Side-chain changes in a minibinder against TsaE

The starting design was an 80-residue helical minibinder that rested its second and third helices against the tRNA threonylcarbamoyladenosine biosynthesis protein TsaE from Chitinophagaceae.

Target sequence: MHLKFSLGELPGIVLKLISEAGSKRTIALRGSMGAGKTTLVHAFCDVLGVKDAVGSPTFSIINEYGTTAGPVYHIDCYRLRDEQEAIDAGVEDCLYSGNWCFVEWPEKIPHLLPQETMKIFLERQEDGSRLLTF

Starting binder: GEELVRKILSDLEEYAERNGISEEKLEEVKKGAREIYEKYKHRGEEERKKYMLLILRYAQHRFGEKLKKEFLKLYPKEFQ

The two are predicted to dock like this:
Amino acid sequence: MHLKFSLGELPGIVLKLISEAGSKRTIALRGSMGAGKTTLVHAFCDVLGVKDAVGSPTFSIINEYGTTAGPVYHIDCYRLRDEQEAIDAGVEDCLYSGNWCFVEWPEKIPHLLPQETMKIFLERQEDGSRLLTF
Amino acid sequence: GEELVRKILSDLEEYAERNGISEEKLEEVKKGAREIYEKYKHRGEEERKKYMLLILRYAQHRFGEKLKKEFLKLYPKEFQ
């Protein structure tokens, strides 16, 4: 499926993606730097009821945010050297916890992702809009 | 090296048959095991333990926790 949108439309896009995820709790976000992956993760967090200030991860592989329904994990694999480093950092534990996980740069951990992972590809278009494929 | 990965793939096939694992899941796991091996095969013997553990974790997440118990019996050196 293809969704073309502006970043101002993110809340509606996120609600649709949560609905499409069904019982899946891991969303894997592919796309180039600057495609809007982190912005999309923050929009997910807002819709899921994260009340804490959601900042950009700097050097953390895993950021944990609380909601009344449990933790939400933002996992940024950009700096990982191999999948063993992800395991040592606790990424595997997050992915199989049953809690929401939003994974940037999932191609760094192809063998750790749950089989029930919703895979999203995000592109920035020449006109500034986004194209999301899932 | 390559002989070990061939043995692992054969053991995964036998496990899948005994435990009613679908052909689709089996082929996915075999593909992943080969990808892991290809990533680590040129790093020498010390990397053998790393790719064996990653293959086990990957297969375990697809086939279930019971796989771990059987593979510890089949590969005692690799998991010590």

From binder helix 2, Glu28 hydrogen-bonded to target Gln115, while Glu35 and Ile36 met target His111. From helix 3, Leu54 touched target Glu83, Arg57 and His61 converged on target Glu92, Tyr58 lay against His111, and Arg62 reached target Leu113 and Gln115. All structures and outcomes here came from computer prediction, with nothing measured in a lab.

1. With phenylalanine in place of binder His61, predicted binding was much weaker. The histidine had hydrogen-bonded to target Glu92 and packed against it and Tyr96, whereas the mutant could not be placed reliably. Phenylalanine keeps a ring but cannot make that bond, which may explain the loss.

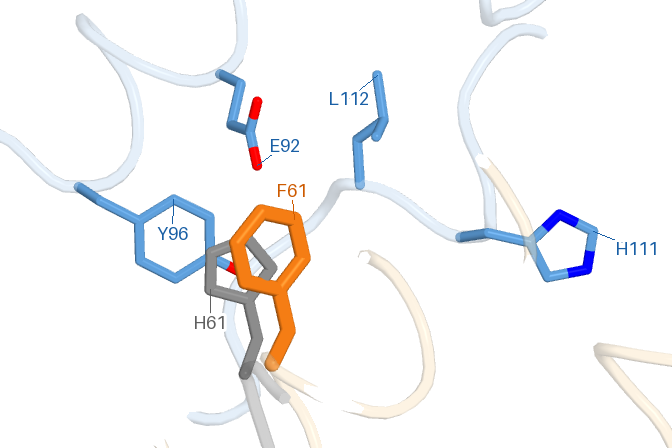
Phenylalanine in place of His61 near target Glu92, Tyr96 and His111, with the old side chain gray, the new one orange and target residues blue. The close-ups each come from a single predicted structure, whose polar contacts are dashed; only those that persist from model to model count as bonds in the text.

2. Aspartate in place of binder Leu54 made predicted affinity fall sharply. Leucine had rested on target Glu83, and no dependable binding mode emerged with aspartate. A carboxylate so near that glutamate would probably be repelled.

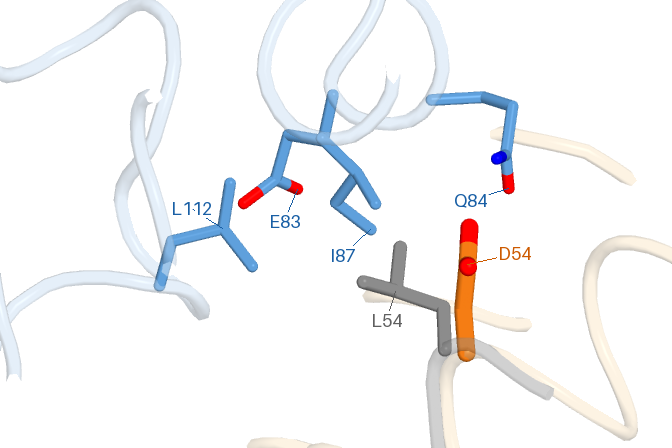
Aspartate in place of Leu54, laid onto the earlier pose beside target Glu83, Gln84, Ile87 and Leu112.

3. Arginine in place of binder His61 was expected to hurt, though less severely than the previous changes. In principle arginine could pair with target Glu92, the histidine's partner, but the complex was too uncertain to show what happened. The starting design remained the current lead.

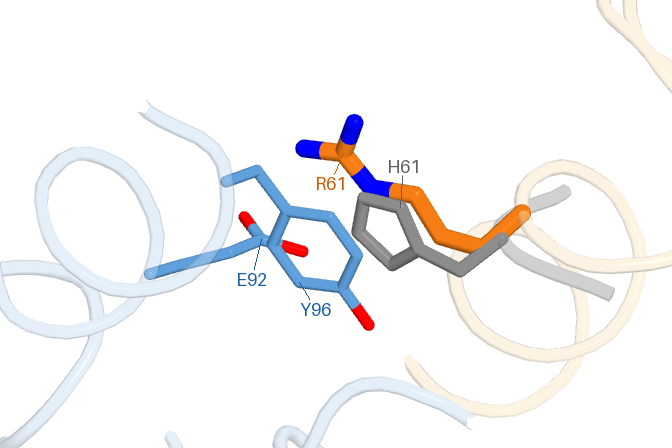
Arginine in place of His61, with target Glu92 and Tyr96.

4. When the binder had leucine in place of Glu35, the modelled interface deteriorated badly. Glutamate had hydrogen-bonded to target His111, and the mutant found no convincing position. Leucine's side chain cannot form such a bond, suggesting that this polar contact mattered.

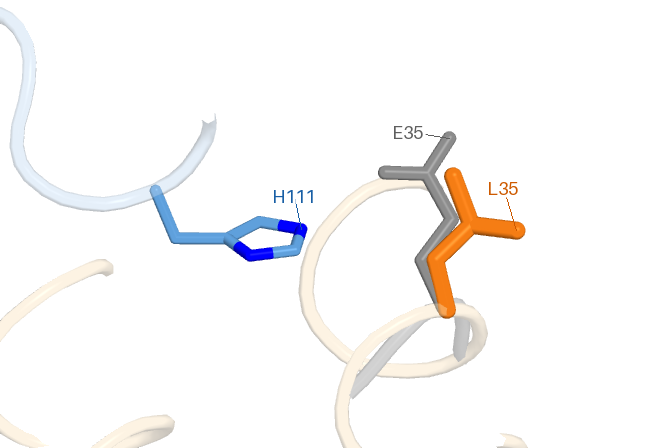
Leucine in place of Glu35, overlaid on the earlier pose next to target His111.

5. This mutant combined phenylalanine in place of Leu54 with arginine in place of His61, and predicted affinity rose greatly. Where leucine had touched only target Glu83, the larger ring also reached Ile87, His111 and Leu112. Arg61 kept the packing against target Glu92 and Tyr96 and replaced the hydrogen bond to Glu92 with a salt bridge. Elsewhere, binder Tyr40 engaged target Gln84 and binder Glu35 added packing on His111, while binder Glu28 lost its bond to Gln115 and binder Arg57 left Ile87. Since arginine alone had been unfavorable, its effect apparently depended on the residue at 54. Both changes were carried forward in the current lead.

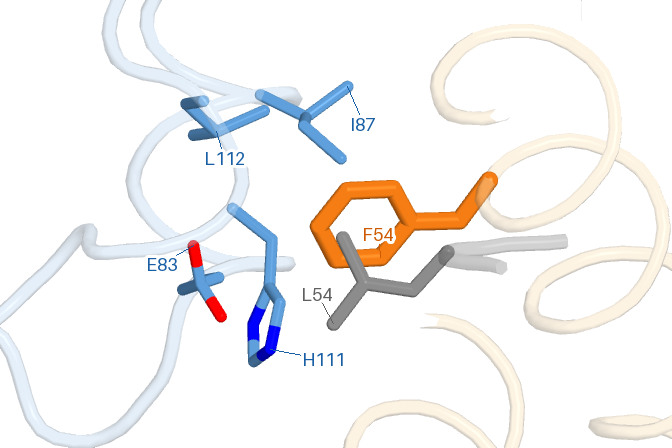
Phenylalanine in place of Leu54, among target Glu83, Ile87, His111 and Leu112.

6. Leucine in place of binder Phe63 left predicted binding essentially unchanged. Neither residue made lasting contact with the target. Binder Tyr40 moved its hydrogen bond from target Gln84 to the Glu83 backbone, among other small shifts, and the change was not kept.

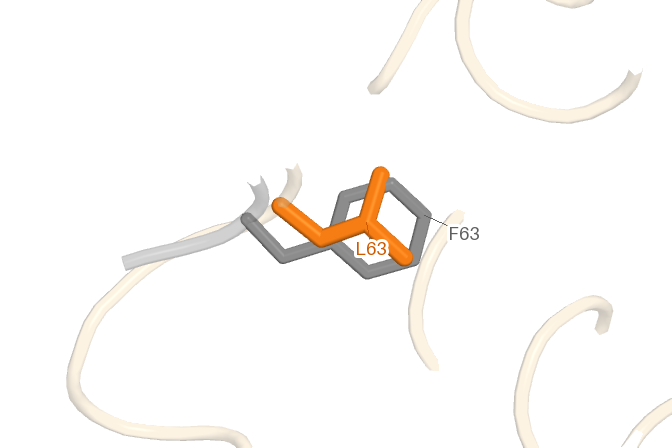
Leucine in place of Phe63, with no target residue near enough to draw.

7. With valine in place of binder Ile36, predicted affinity decreased steeply. Isoleucine had leaned on target His111, and the mutant had no trustworthy placement. Valine is only one carbon smaller, so the fit here may depend on that extra reach.

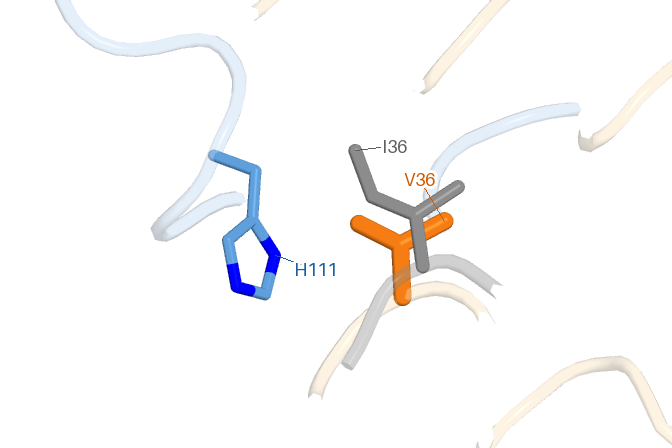
Valine in place of Ile36, beside target His111.

8. Glutamine in place of binder Tyr58 was expected to hurt considerably. Tyrosine had also lain against target His111, and without it the docking became uncertain. A flexible amide is probably a poor substitute for a broad aromatic face.

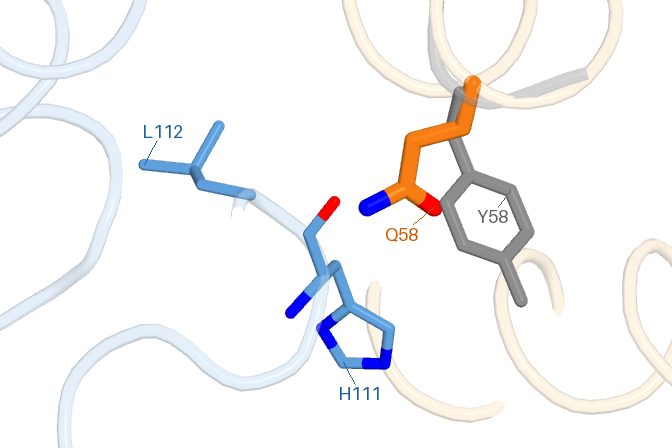
Glutamine in place of Tyr58, superimposed on the earlier pose with target His111 and Leu112.

9. Methionine in place of binder Phe54 gave far weaker predicted binding. The ring had spanned target Glu83, Ile87, His111 and Leu112, but methionine yielded no reliable complex. Hydrophobicity alone seemed insufficient, and the ring's flat, rigid shape may have counted.

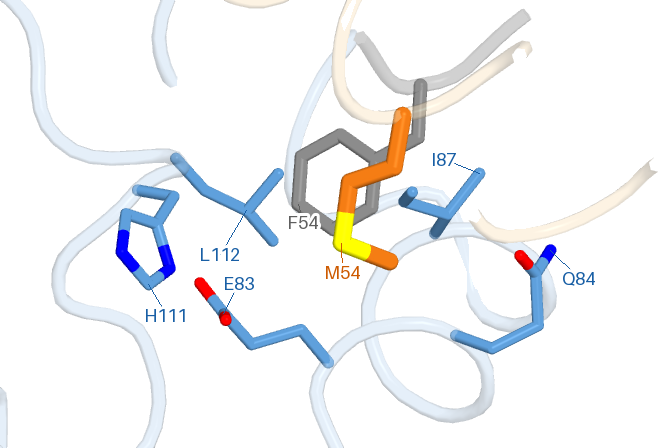
Methionine in place of Phe54, with target Glu83, Gln84, Ile87, His111 and Leu112.

10. With glutamate in place of Lys73, in binder helix 4, predicted affinity increased. Neither side chain consistently touched the target, so the contacts did not explain the gain. This mutant became the current lead.

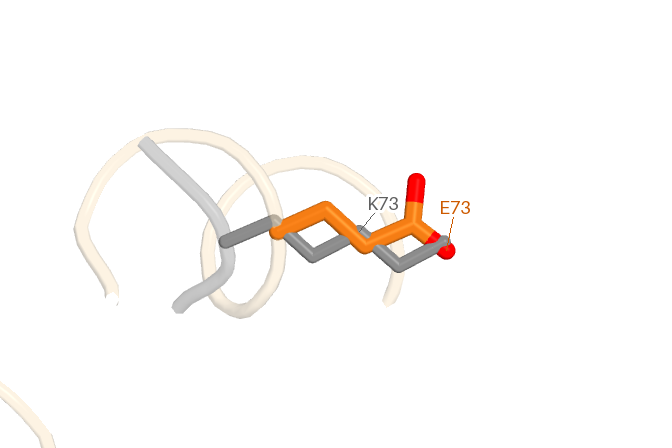
Glutamate in place of Lys73, with no target residue within drawing range.

11. Histidine in place of binder Arg61 restored the original residue, and the modelled interface deteriorated markedly. Histidine still hydrogen-bonded to target Glu92 and touched Tyr96, but the salt bridge and packing with Glu92 were gone. Binder Tyr40 also shifted, and binder Glu35 lost its packing on target His111. With Phe54 present, a longer, charged side chain appeared to suit Glu92 better, reversing the preference seen in mutant 3.

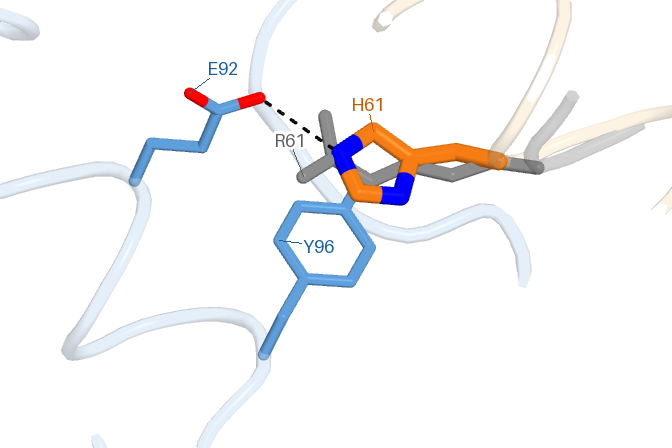
Histidine in place of Arg61, next to target Glu92 and Tyr96.

12. Serine in place of Glu35 came together with tyrosine in place of Arg57, and the binder's predicted affinity fell a long way. Glu35 had bonded to and packed against target His111, while Arg57 had formed a salt bridge with target Glu92. The mutant's position was unresolved. Serine may be too short and tyrosine lacks the charge, but their effects could not be separated.

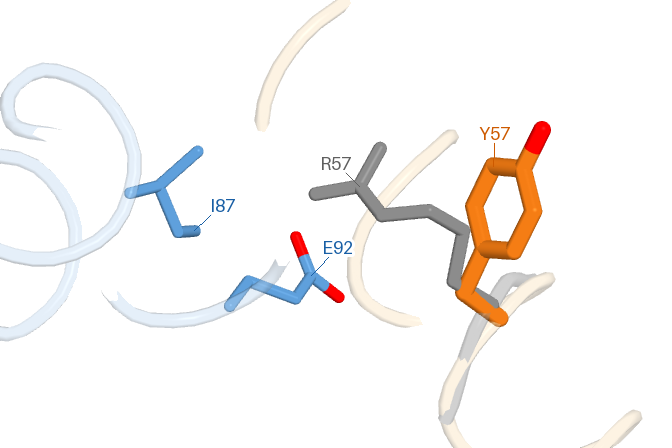
Tyrosine in place of Arg57, laid onto the earlier pose near target Ile87 and Glu92.

13. With glutamine in place of Glu28 and asparagine in place of Tyr58 on the binder, predicted binding was much weaker. Glu28 had only grazed target Gln115, whereas Tyr58 had packed against His111, and no credible arrangement emerged for the mutant. Losing the ring would fit with mutant 8, although a contribution from position 28 could not be excluded.

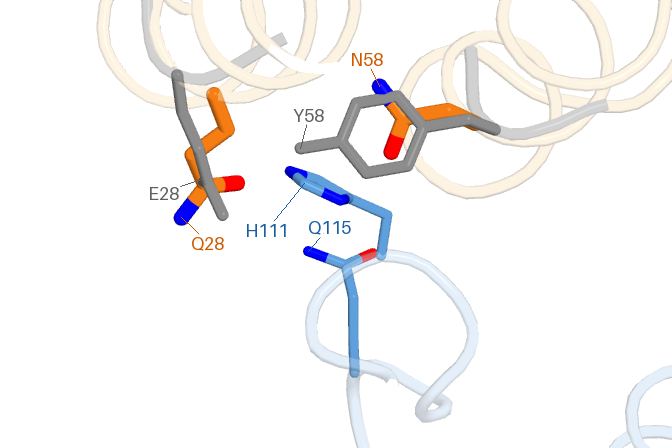
Asparagine in place of Tyr58 and glutamine in place of Glu28, overlaid on the earlier pose with target His111 and Gln115.

14. Tryptophan in place of binder Arg61 caused a large decrease in predicted affinity. Arginine's contacts with target Glu92 and Tyr96 gave way to an ill-defined complex. As with phenylalanine earlier, a bulky neutral ring seemed a poor partner for the acidic Glu92.

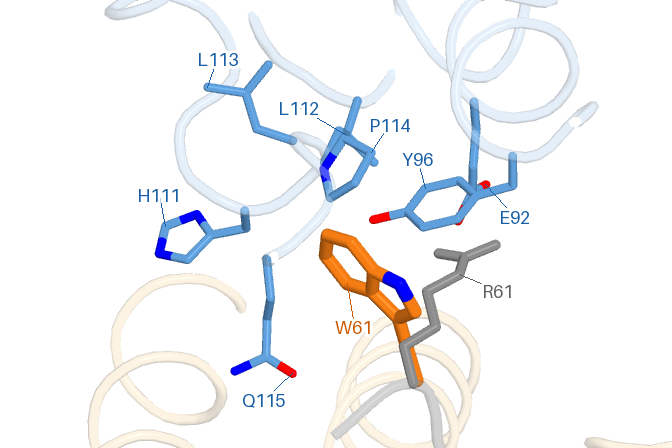
Tryptophan in place of Arg61, with target Glu92, Tyr96 and the stretch from His111 to Gln115.

15. With glutamine in place of Lys39, in binder helix 2, the modelled interface improved substantially. Lysine had made no persistent target contact. Glutamine packed against target Glu83 and hydrogen-bonded to both its side chain and its backbone. An amide can donate and accept hydrogen bonds, and its geometry may have mattered more here than lysine's complementary charge. The change joined the current lead.

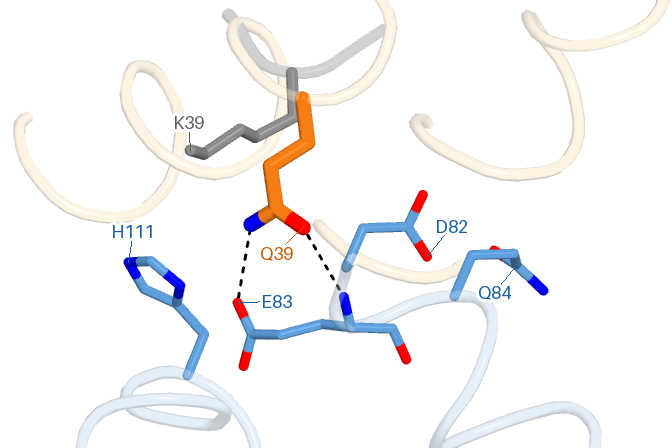
Glutamine in place of Lys39, near target Asp82, Glu83, Gln84 and His111.

16. Leucine in place of binder Phe54, another return to an original residue, was expected to hurt greatly. Leucine retained only the contact with target Glu83, giving up Ile87, His111 and Leu112. Binder Gln39 lost its packing on Glu83 and its bond to that backbone, binder Tyr40 lost its bond to Gln84, and binder Glu47 came near the like-charged target Asp82. The ring thus seemed to position its neighbors as well as supply contacts, and it was retained.

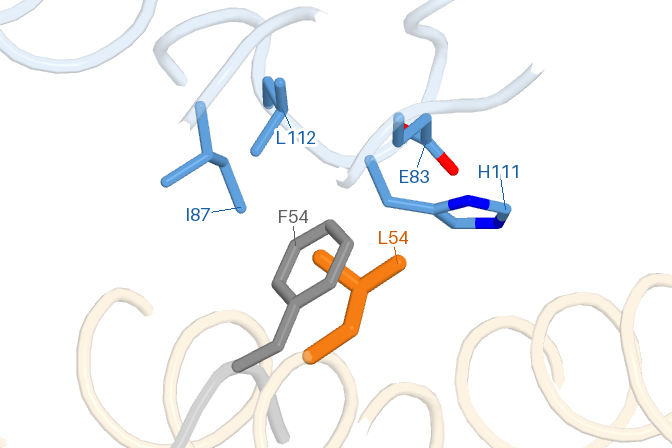
Leucine in place of Phe54, with target Glu83, Ile87, His111 and Leu112.

The best design overall was mutant 15, carrying Gln39, Phe54, Arg61 and Glu73. Its interface was modelled with confidence, and its predicted binding was far stronger than that of the starting design.

Final binder: GEELVRKILSDLEEYAERNGISEEKLEEVKKGAREIYEQYKHRGEEERKKYMLFILRYAQRRFGEKLKKEFLELYPKEFQ

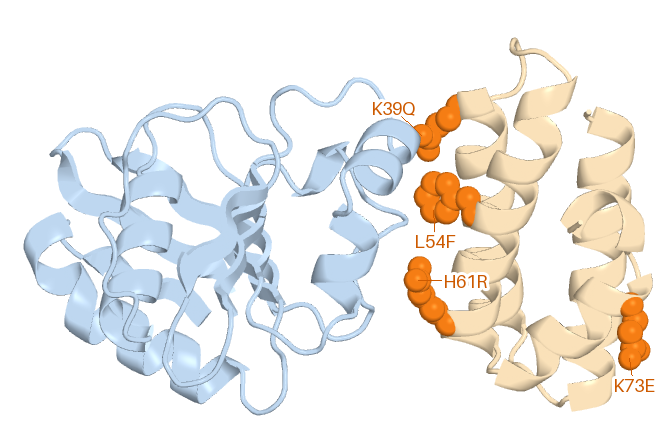
The final complex, with the target pale blue, the binder pale orange and side chains that differ from the start as orange spheres.

For this target, the predictions favored phenylalanine at binder position 54, bridging the target helix bearing Glu83 and Ile87 and the loop bearing His111 and Leu112. Around target His111, they favored a hydrogen-bonding glutamate at 35, isoleucine at 36 and an aromatic tyrosine at 58. Arginines at 57 and 61 paired with target Glu92, although Arg57 was never changed alone and Arg61 was preferred only alongside Phe54.

Near target Glu83, the predictions favored glutamine at binder position 39. In the final model, binder Tyr40 and Lys50 also met target Gln84, and binder Arg43 paired with Asp82, but none of these was varied. Away from the interface, Glu73 was favored for unexplained reasons, and position 63 tolerated leucine.

The predictions argued against acidic or aliphatic residues at 54, neutral rings at 61 in exchange for arginine, a nonpolar residue at 35, and smaller side chains at 36 or 58, where the binder closed around target His111.